Interviewer: The target is a muconolactone Delta-isomerase family protein from Curtobacterium flaccumfaciens, possibly a single domain of it: MTTLIVGEIVDPTRVPSLMQEETAALTALRRDGIVGASYRSATAPQYIGFSDVADLDALRAALQQLPFVAQGAMTLRFQQVDAIPFPEDAAA

The starting nanobody, numbered sequentially along its chain, is: QLQLQESGPGLVKPSETLSLTCTVSGGSVFEIYTYLGWIRQPPGKGLEWIGDIYIFNITKYNPSLENRVTISVDTSKNQFSLKLSSVTAADTAVYYCAREVYTDDDGSSSIVRGQGTLVTVSS

This is the structural model for those sequences.
């Protein structure tokens, strides 16, 4: 079970002053295995990440503590996803 | 290792736009923990911060320059750039690009800076 995480910047003016703390907090979440693959959107002010944490409530609680989120610079949404199997992927 | 190199014209006419590019080698210009900046040093004066660009192209500029400055990133070329419009002799300086990375759990940073390039504003 994988969860798509989308963080949208809604107040960019707060980003510079929070960036140091945000980097530390996101690094800790990644080190603890709470977030996995992470991307920046090429076309929007969005963080896009994936998590394999099964407990969605625990995942939400952990991410709500991010400085960008707690200080109102970023909002989060979550969507559970499953892989689409392709036959050629199984032939490895 | 990671290196930064400024490039652009060394001579710019008054009222024109100063345009510089910083090329990053040995690493990516764009990482989650990275922010990029430009600073300058006029002859015989101290360093002056021009501006920074953060993730998602969010910028913060020196208020004394903000009406004339644009910083942008081109990830496909592994470069970032400075444009400073309507230049005068007061804009003559050595220009440096810099890349900072937050390097520990409290978000403290380290910096890599280019060698600098002199830009002279003269007719």
């Amino acid at each position: 079970m994988t969860t798509l995480i989308v963080g949208e910047i809604v107040d960019p003016t707060r980003v510079p002053s929070l960036m140091q703390e945000e980097t530390a907090a996101l690094t800790a979440l990644r080190r603890d295995g709470i977030v996995g693959a992470s991307y920046r959107s090429a076309t929007a002010p969005q963080y896009i990440g994936f998590s394999d944490v099964a407990d969605l409530d625990a995942l939400r609680a952990a991410l709500q503590q991010l400085p960008f989120v707690a200080q109102g610079a970023m909002t989060l949404r979550f969507q559970q996803v499953d892989a689409i199997p392709f036959p050629e992927d199984a032939a490895a | 290792q990671l290196q930064l190199q400024e490039s652009g014209p060394g001579l710019v006419k008054p009222s024109e736009t100063l345009s510089l590019t910083c090329t990053v080698s040995g690493g990516s210009v764009f990482e989650i923990y990275t922010y990029l900046g430009w600073i300058r040093q006029p002859p015989g004066k101290g360093l002056e911060w021009i501006g920074d660009i953060y993730i998602f192209n969010i910028t913060k500029y020196n208020p004394s320059l903000e009406n004339r400055v644009t910083i942008s990133v081109d990830t496909s070329k592994n470069q970032f750039s400075l444009k400073l419009s309507s230049v005068t002799a007061a804009d003559t300086a050595v220009y440096y690009c810099a890349r900072e990375v937050y390097t520990d759990d409290d978000g403290s940073s380290s910096i890599v800076r280019g060698q600098g390039t002199l830009v002279t504003v003269s007719s």

Designer: Every structure and change in binding described here is a computed prediction, not a measurement.

Interviewer: How does the binder with I32Y, K60D and S110T compare with the starting design?

Designer: It is predicted to do about as well, so the starting design stays. In the binder's CDR1, I32 rests against target L26, a contact the tyrosine does not hold. Binder position 60 meets target P16 as either lysine or aspartate, while position 110 has no stable contact.

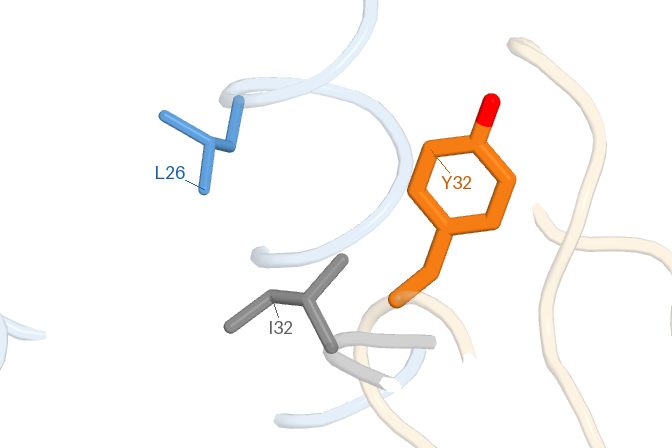
I32Y is shown near target L26, with the old side chain gray, the new one orange and target residues blue. These views use one predicted model apiece and draw its polar contacts as dashes; only those that persist from model to model count as bonds in the text.

Interviewer: Do F30W, Y33F and E100V hurt or help binding?

Designer: They hurt in the prediction and are dropped. Binder F30 originally lies against target R40, binder Y33 touches target T23 and hydrogen-bonds to T27, and binder E100 has no lasting contact. Removing the tyrosine hydroxyl may cost that bond, but the variant cannot be placed reliably, so the cause stays open.

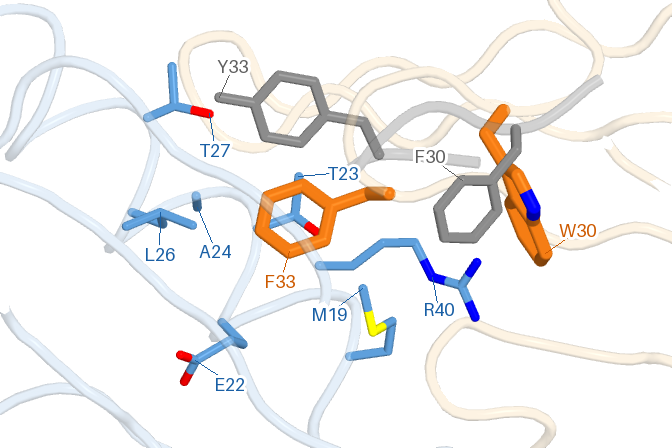
Y33F and F30W are shown with target M19, E22, T23, A24, L26, T27 and R40, the variant laid onto the earlier design's pose.

Interviewer: Do Y33F and N57G weaken the interaction?

Designer: Yes, the predicted interaction is much weaker, and neither is kept. Binder Y33 again loses its hydroxyl, and binder N57, which grazes target R40 from CDR2, loses its side chain. Glycine could loosen that loop, though there is no trustworthy bound structure to check.

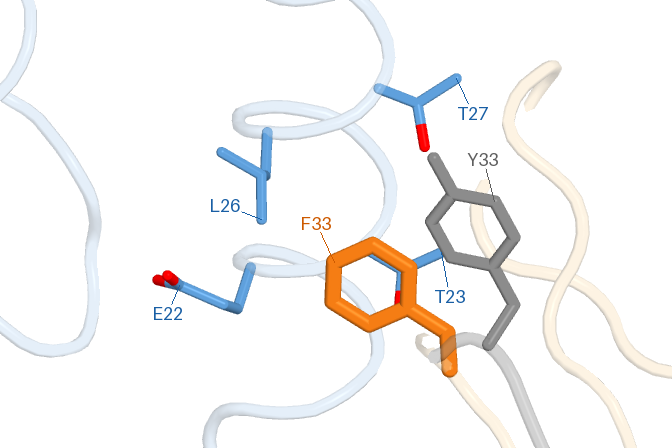
Y33F is shown with target E22, T23, L26 and T27.

Interviewer: How do you rate I58M with G107R?

Designer: Most likely harmful to predicted binding, so both are dropped. Binder I58 fits a nonpolar patch of target I9, P12, V15 and P16, and the backbone of binder G107 in CDR3 hydrogen-bonds to target Q20. Longer side chains might disturb either site, but the variant's placement is too uncertain to tell.

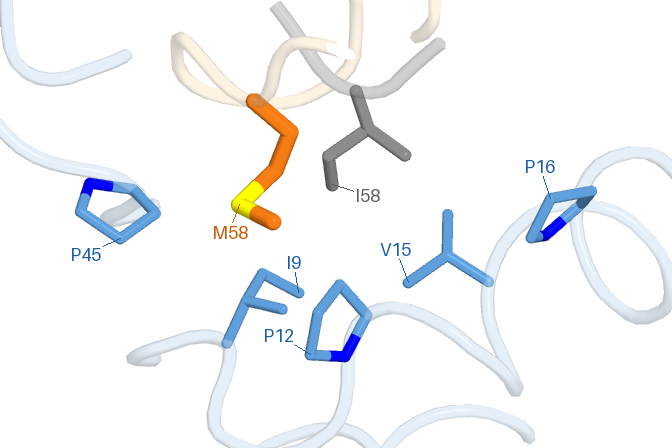
I58M is shown with target I9, P12, V15, P16 and P45.

Interviewer: What happens when the binder carries F30W, I32G and K60V?

Designer: Predicted binding improves, making this the best design so far. Binder W30 keeps the contact with target R40, and binder V60 the one with target P16. The glycine gives up target L26, while neighbouring binder Y33 gains target M19, E22 and L26; binder I55 loses target M19. Removing the isoleucine may let the tyrosine settle against the target helix, but this step isolates none of the replacements.

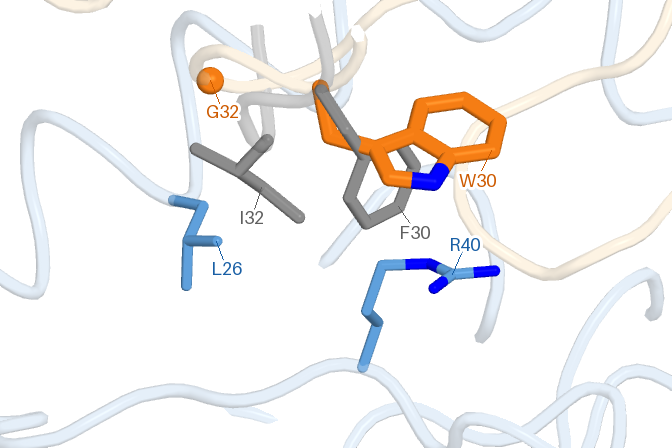
F30W and I32G are shown with target L26 and R40.

Interviewer: Is binding worse or better with G32Y and E100T?

Designer: Neither; it is predicted to be about the same, and the pair is not kept. Binder Y32 now reaches target E22, T23 and L26, and binder N57 bonds to the backbone of target A44. However, binder Y33 loses target M19 and E22, and binder D104 loses target T27, so gains and losses may cancel. Binder position 100 still has no stable contact.

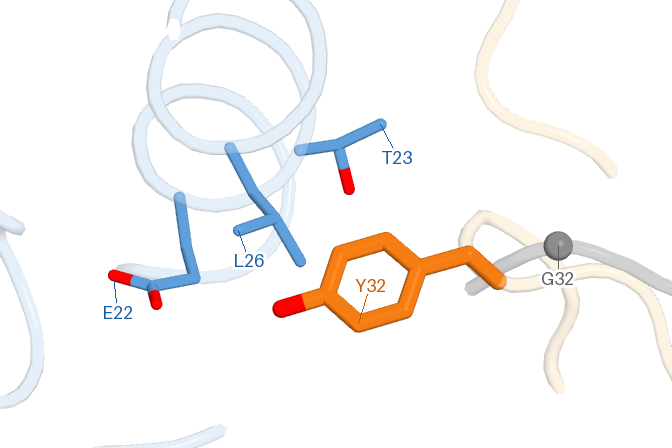
G32Y is shown with target E22, T23 and L26.

Interviewer: How does a variant with Y33F and T34V compare with the best design so far?

Designer: It is expected to underperform and is set aside. Binder F33 keeps the tyrosine's contacts with target M19, E22 and L26 and adds T23. Binder position 34 only brushes target M19 either way. These contacts do not explain the decline.

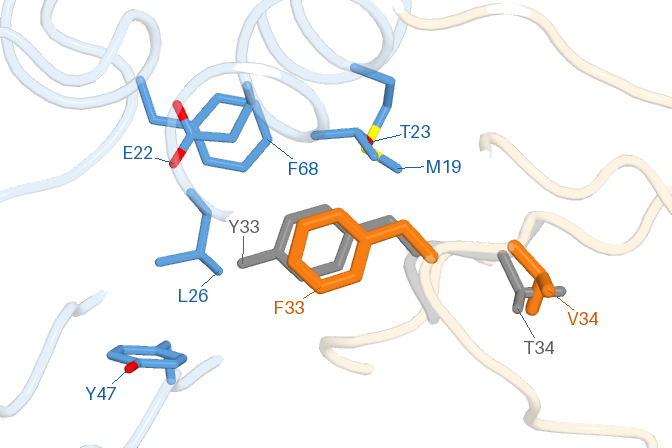
Y33F and T34V are shown with target M19, E22, T23, L26, Y47 and F68.

Interviewer: Do G32Y and S109T hurt or help?

Designer: They hurt predicted binding and are dropped. Binder Y32 gains target T23 and L26, but contacts disappear between binder Y33 and target E22, binder F56 and target I9, and binder Y102 and target T23. The added ring may shift its neighbours, though binder T109, without a stable contact itself, could act indirectly.

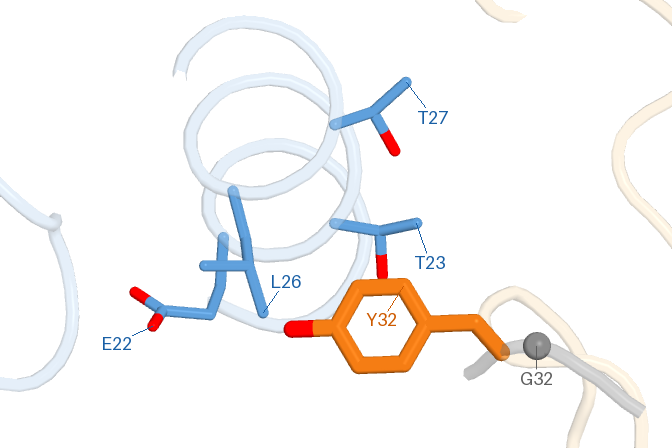
G32Y is shown with target E22, T23, L26 and T27.

Interviewer: Do N57Q and D104A weaken the interaction?

Designer: No, the modelled interaction is essentially unaffected, and the best design so far stands. Binder position 57 trades a hydrogen bond to target R40 for one to the backbone of target A42, plus contact with A44. Binder A104 only skims target T27, where the aspartate rests, and binder I58 loses target V15. The longer amide's new partners may offset those losses.

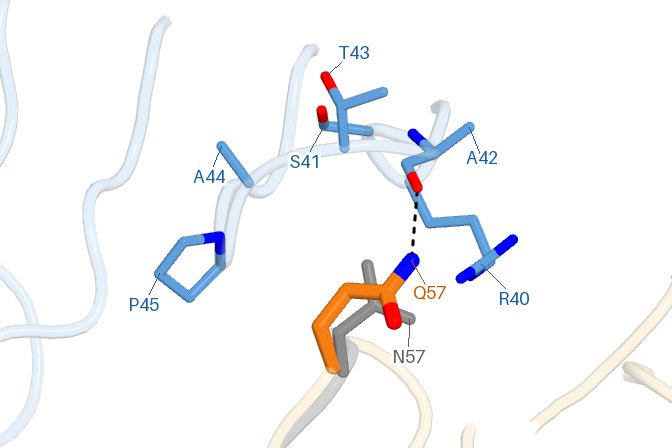
N57Q is shown with target R40, S41, A42, T43, A44 and P45.

Interviewer: How do you rate Y33F with T34E?

Designer: Very harmful, by the prediction, so neither is kept. Beforehand, binder Y33 covers target M19, E22 and L26, and binder T34 lightly touches target M19. A charge beside that nonpolar methionine may be poorly tolerated, but no dependable pose emerges to support the idea.

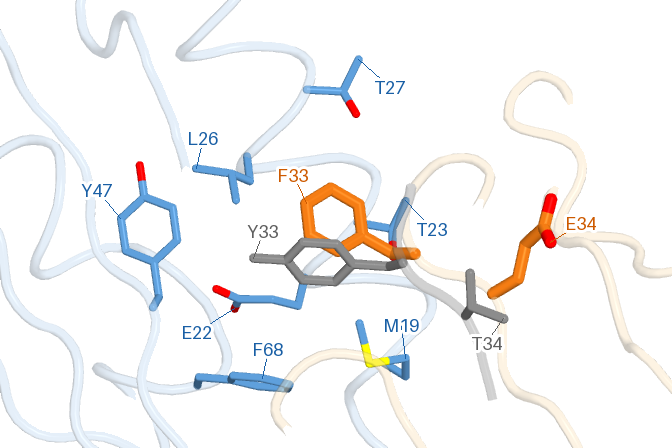
Y33F and T34E are shown with target M19, E22, T23, L26, T27, Y47 and F68.

Interviewer: What happens to binding with F56R and D106I?

Designer: It is predicted to deteriorate sharply, and both are dropped. Binder F56 in CDR2 nestles among target I9, R40, P45, Q46, Y47 and F68, whereas binder D106 has no regular partner. Arginine would bring a positive charge into a largely nonpolar site beside target R40. That is a plausible cause, although the variant's pose is uncertain and the replacements come together.

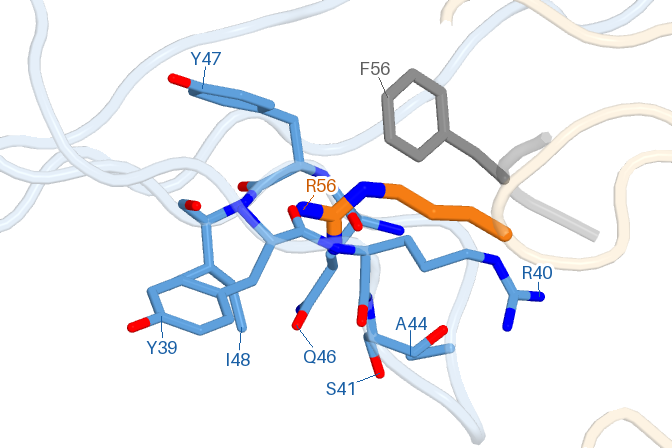
F56R is shown with target Y39, R40, S41, A44, Q46, Y47 and I48, the variant laid onto the earlier design's pose.

Interviewer: Is binding worse or better with W30F, G32Y and V60D?

Designer: Worse in the prediction, so none is carried forward. Binder F30 still meets target R40, binder D60 still meets target P16, and binder Y32 gains target L26. Elsewhere, binder Y54 loses target V15 and binder F56 loses target F68, which suggests a looser seating of CDR2.

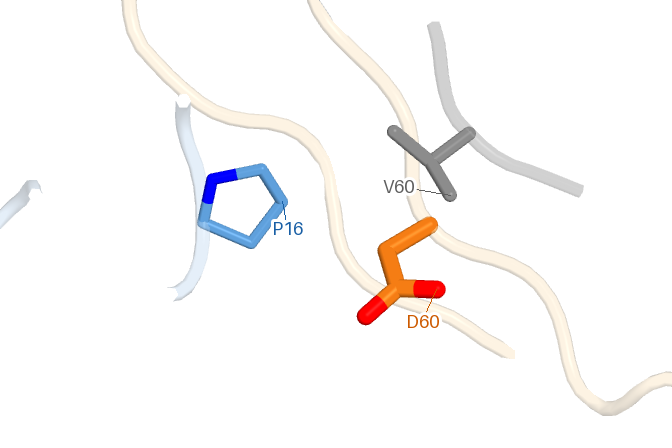
V60D is shown with target P16.

Interviewer: How does a variant with Y33F and V101S compare with the best design so far?

Designer: It is predicted to outperform it by a wide margin and takes its place. Binder F33 keeps target M19, E22 and L26 and also reaches F68, mostly nonpolar surroundings that suit a ring without a hydroxyl. Binder N57 gains contact with target A44 and a bond to its backbone. Meanwhile, binder D104 loses target T27, and binder G107 its bond to target Q20.

Binder S101 has no stable target contact, but might alter how CDR3 sits. Since Y33F fares worse with each of its earlier partners, the gain belongs to the pair.

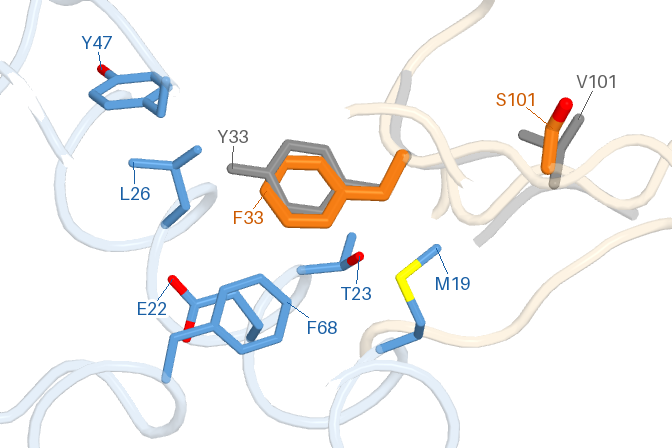
Y33F and V101S are shown with target M19, E22, T23, L26, Y47 and F68.

Interviewer: Do W30R and G107L weaken the interaction?

Designer: Yes, greatly in the prediction, and both are dropped. Binder R30 touches target R40 and bonds to it through the backbone, while the backbone of binder L107 bonds to target Q20. Yet binder I55 and N57 both lose their hydrogen bonds to target R40. Setting one arginine against another may unsettle that network, outweighing new contacts elsewhere.

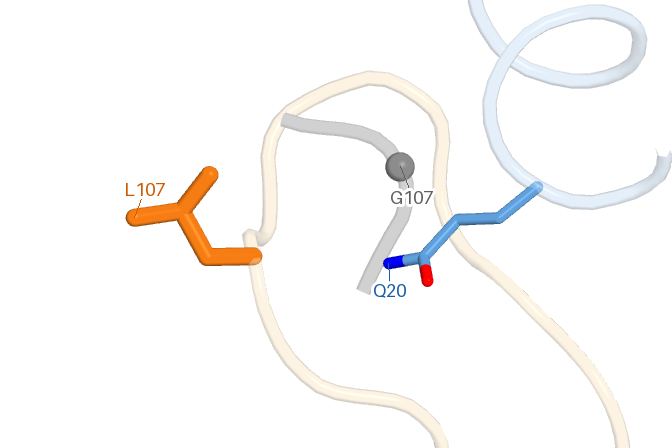
G107L is shown with target Q20, the old binder laid onto the new pose.

Interviewer: How do you rate W30F, T34Y and D105S together?

Designer: Strongly harmful to predicted binding, so none is kept. Binder S105 gains a hydrogen bond to target R31, but the smaller ring of binder F30 hardly reaches target R40, and binder N57 no longer rests on target A44. Binder Y34 adds bulk while only grazing target M19 and R40. A poorer fit around that arginine may be responsible.

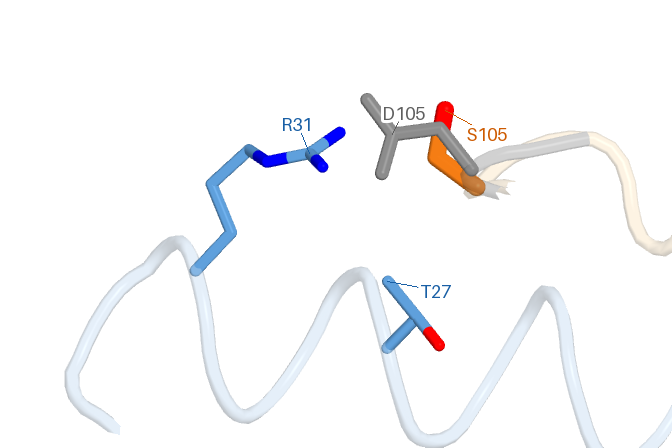
D105S is shown with target T27 and R31.

Interviewer: What happens when the binder carries E100T and G107Q?

Designer: Binding is expected to improve, and this becomes the best design so far. Where binder G107 only skims target Q20, T23 and A24, the glutamine makes a backbone hydrogen bond to target Q20. Leucine makes that bond too in a much poorer variant, so the bond alone guarantees nothing. Binder position 100 has no stable contact before or after, although losing its charge may contribute.

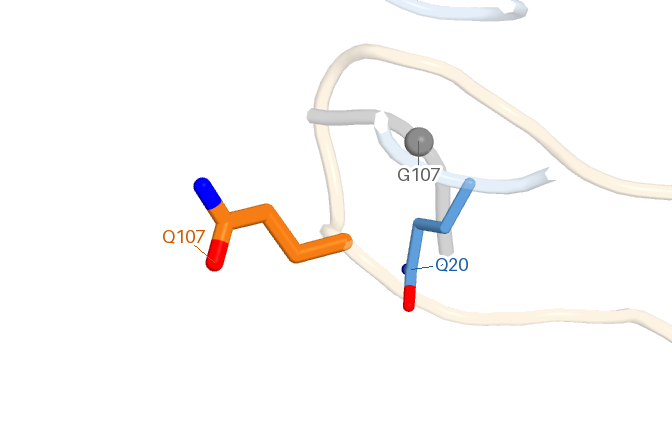
G107Q is shown with target Q20, the old binder laid onto the new pose.

Interviewer: Is binding worse or better with N57W and D104W?

Designer: Far worse as modelled, and the pair is dropped. Binder N57 hydrogen-bonds to target R40 and the backbone of target S41 and A44. Tryptophan bonds to the backbone of target S41 and A42 and merely leans on R40, which also loses its bond from binder I55. Binder W104 lies against target T27 and R31, but the added surface apparently cannot make up for the altered polar network.

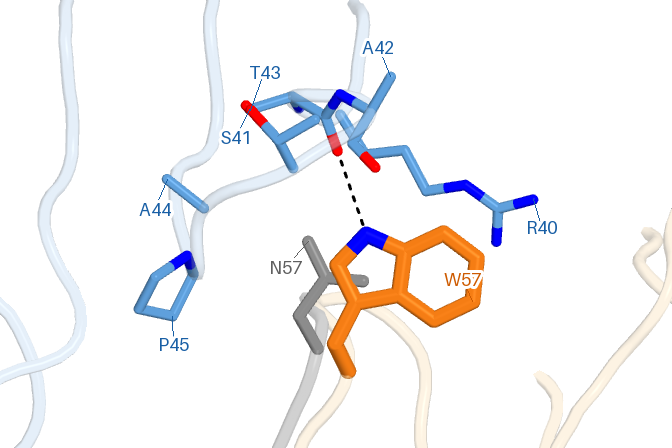
N57W is shown with target R40, S41, A42, T43, A44 and P45.

Interviewer: Do W30E and V60M hurt or help?

Designer: They hurt predicted binding badly, and neither is kept. Binder E30 forms a salt bridge with target R40, and binder M60 sits more fully on target P16. However, binder I55 loses both its packing and its backbone bond with target R40, and binder F33 loses target F68. A broad ring may support the arrangement around the arginine better than an opposite charge does.

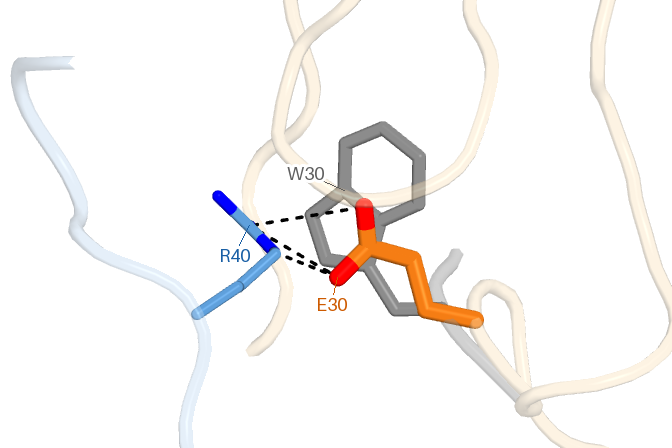
W30E is shown with target R40.

Interviewer: How does a variant with Y54F and T103E compare with the best design so far?

Designer: It is predicted to fall far short and is set aside. Binder F54 keeps target P16 and M19 but loses V15, while binder E103 only brushes target T23. Although binder I58 and V60 gain contacts, binder I55 and N57 lose their bonds to target R40, and binder F33 loses target F68. The missing hydroxyl, the new charge or both may shift the wider interface.

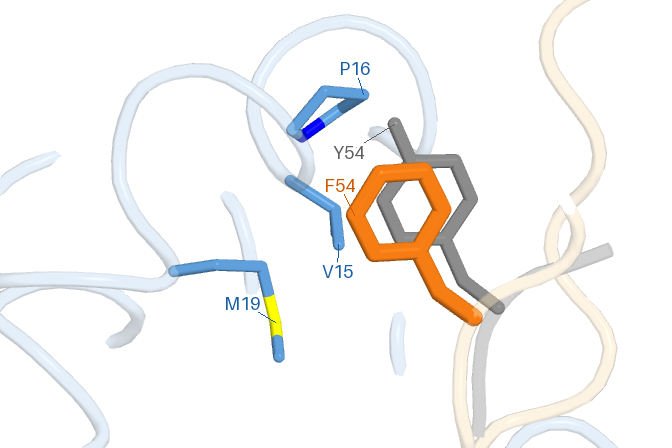
Y54F is shown with target V15, P16 and M19.

Interviewer: Which design is best overall?

Designer: The one carrying F30W, I32G, Y33F, K60V, E100T, V101S and G107Q. It is predicted to bind far better than the start, with a confidently modelled interface. Its sequence is: QLQLQESGPGLVKPSETLSLTCTVSGGSVWEGFTYLGWIRQPPGKGLEWIGDIYIFNITVYNPSLENRVTISVDTSKNQFSLKLSSVTAADTAVYYCARTSYTDDDQSSSIVRGQGTLVTVSS

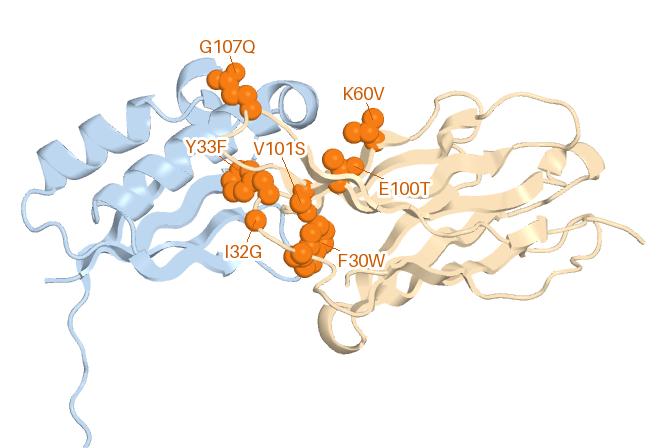
The final complex is shown with the target pale blue, the binder pale orange and the side chains that differ from the start as orange spheres.

Interviewer: What does this target want from a binder?

Designer: The predictions favor aromatic and other nonpolar side chains across its helices and adjoining strands. Binder F33 covers target M19, E22, T23, L26 and F68, though its gain appears only together with binder S101. Binder F56 sits among target I9, R40, Q46, Y47 and F68, binder Y54 and Y102 both meet target M19, and binder I58 covers target I9 and P12.

Around target R40, they favor a broad ring at binder position 30, a backbone bond from binder I55 and a compact amide at binder position 57. Glycine suffices at binder position 32, while in CDR3, binder D104 rests on target T27 and binder Q107 bonds to target Q20.

They disfavor variants with a charge at binder position 30, 34 or 56, tryptophans at 57 and 104, or Y54F with T103E, although each warning comes from combined replacements. A new salt bridge or extra contact is not expected to help when the hydrogen bonds around target R40 are lost with it.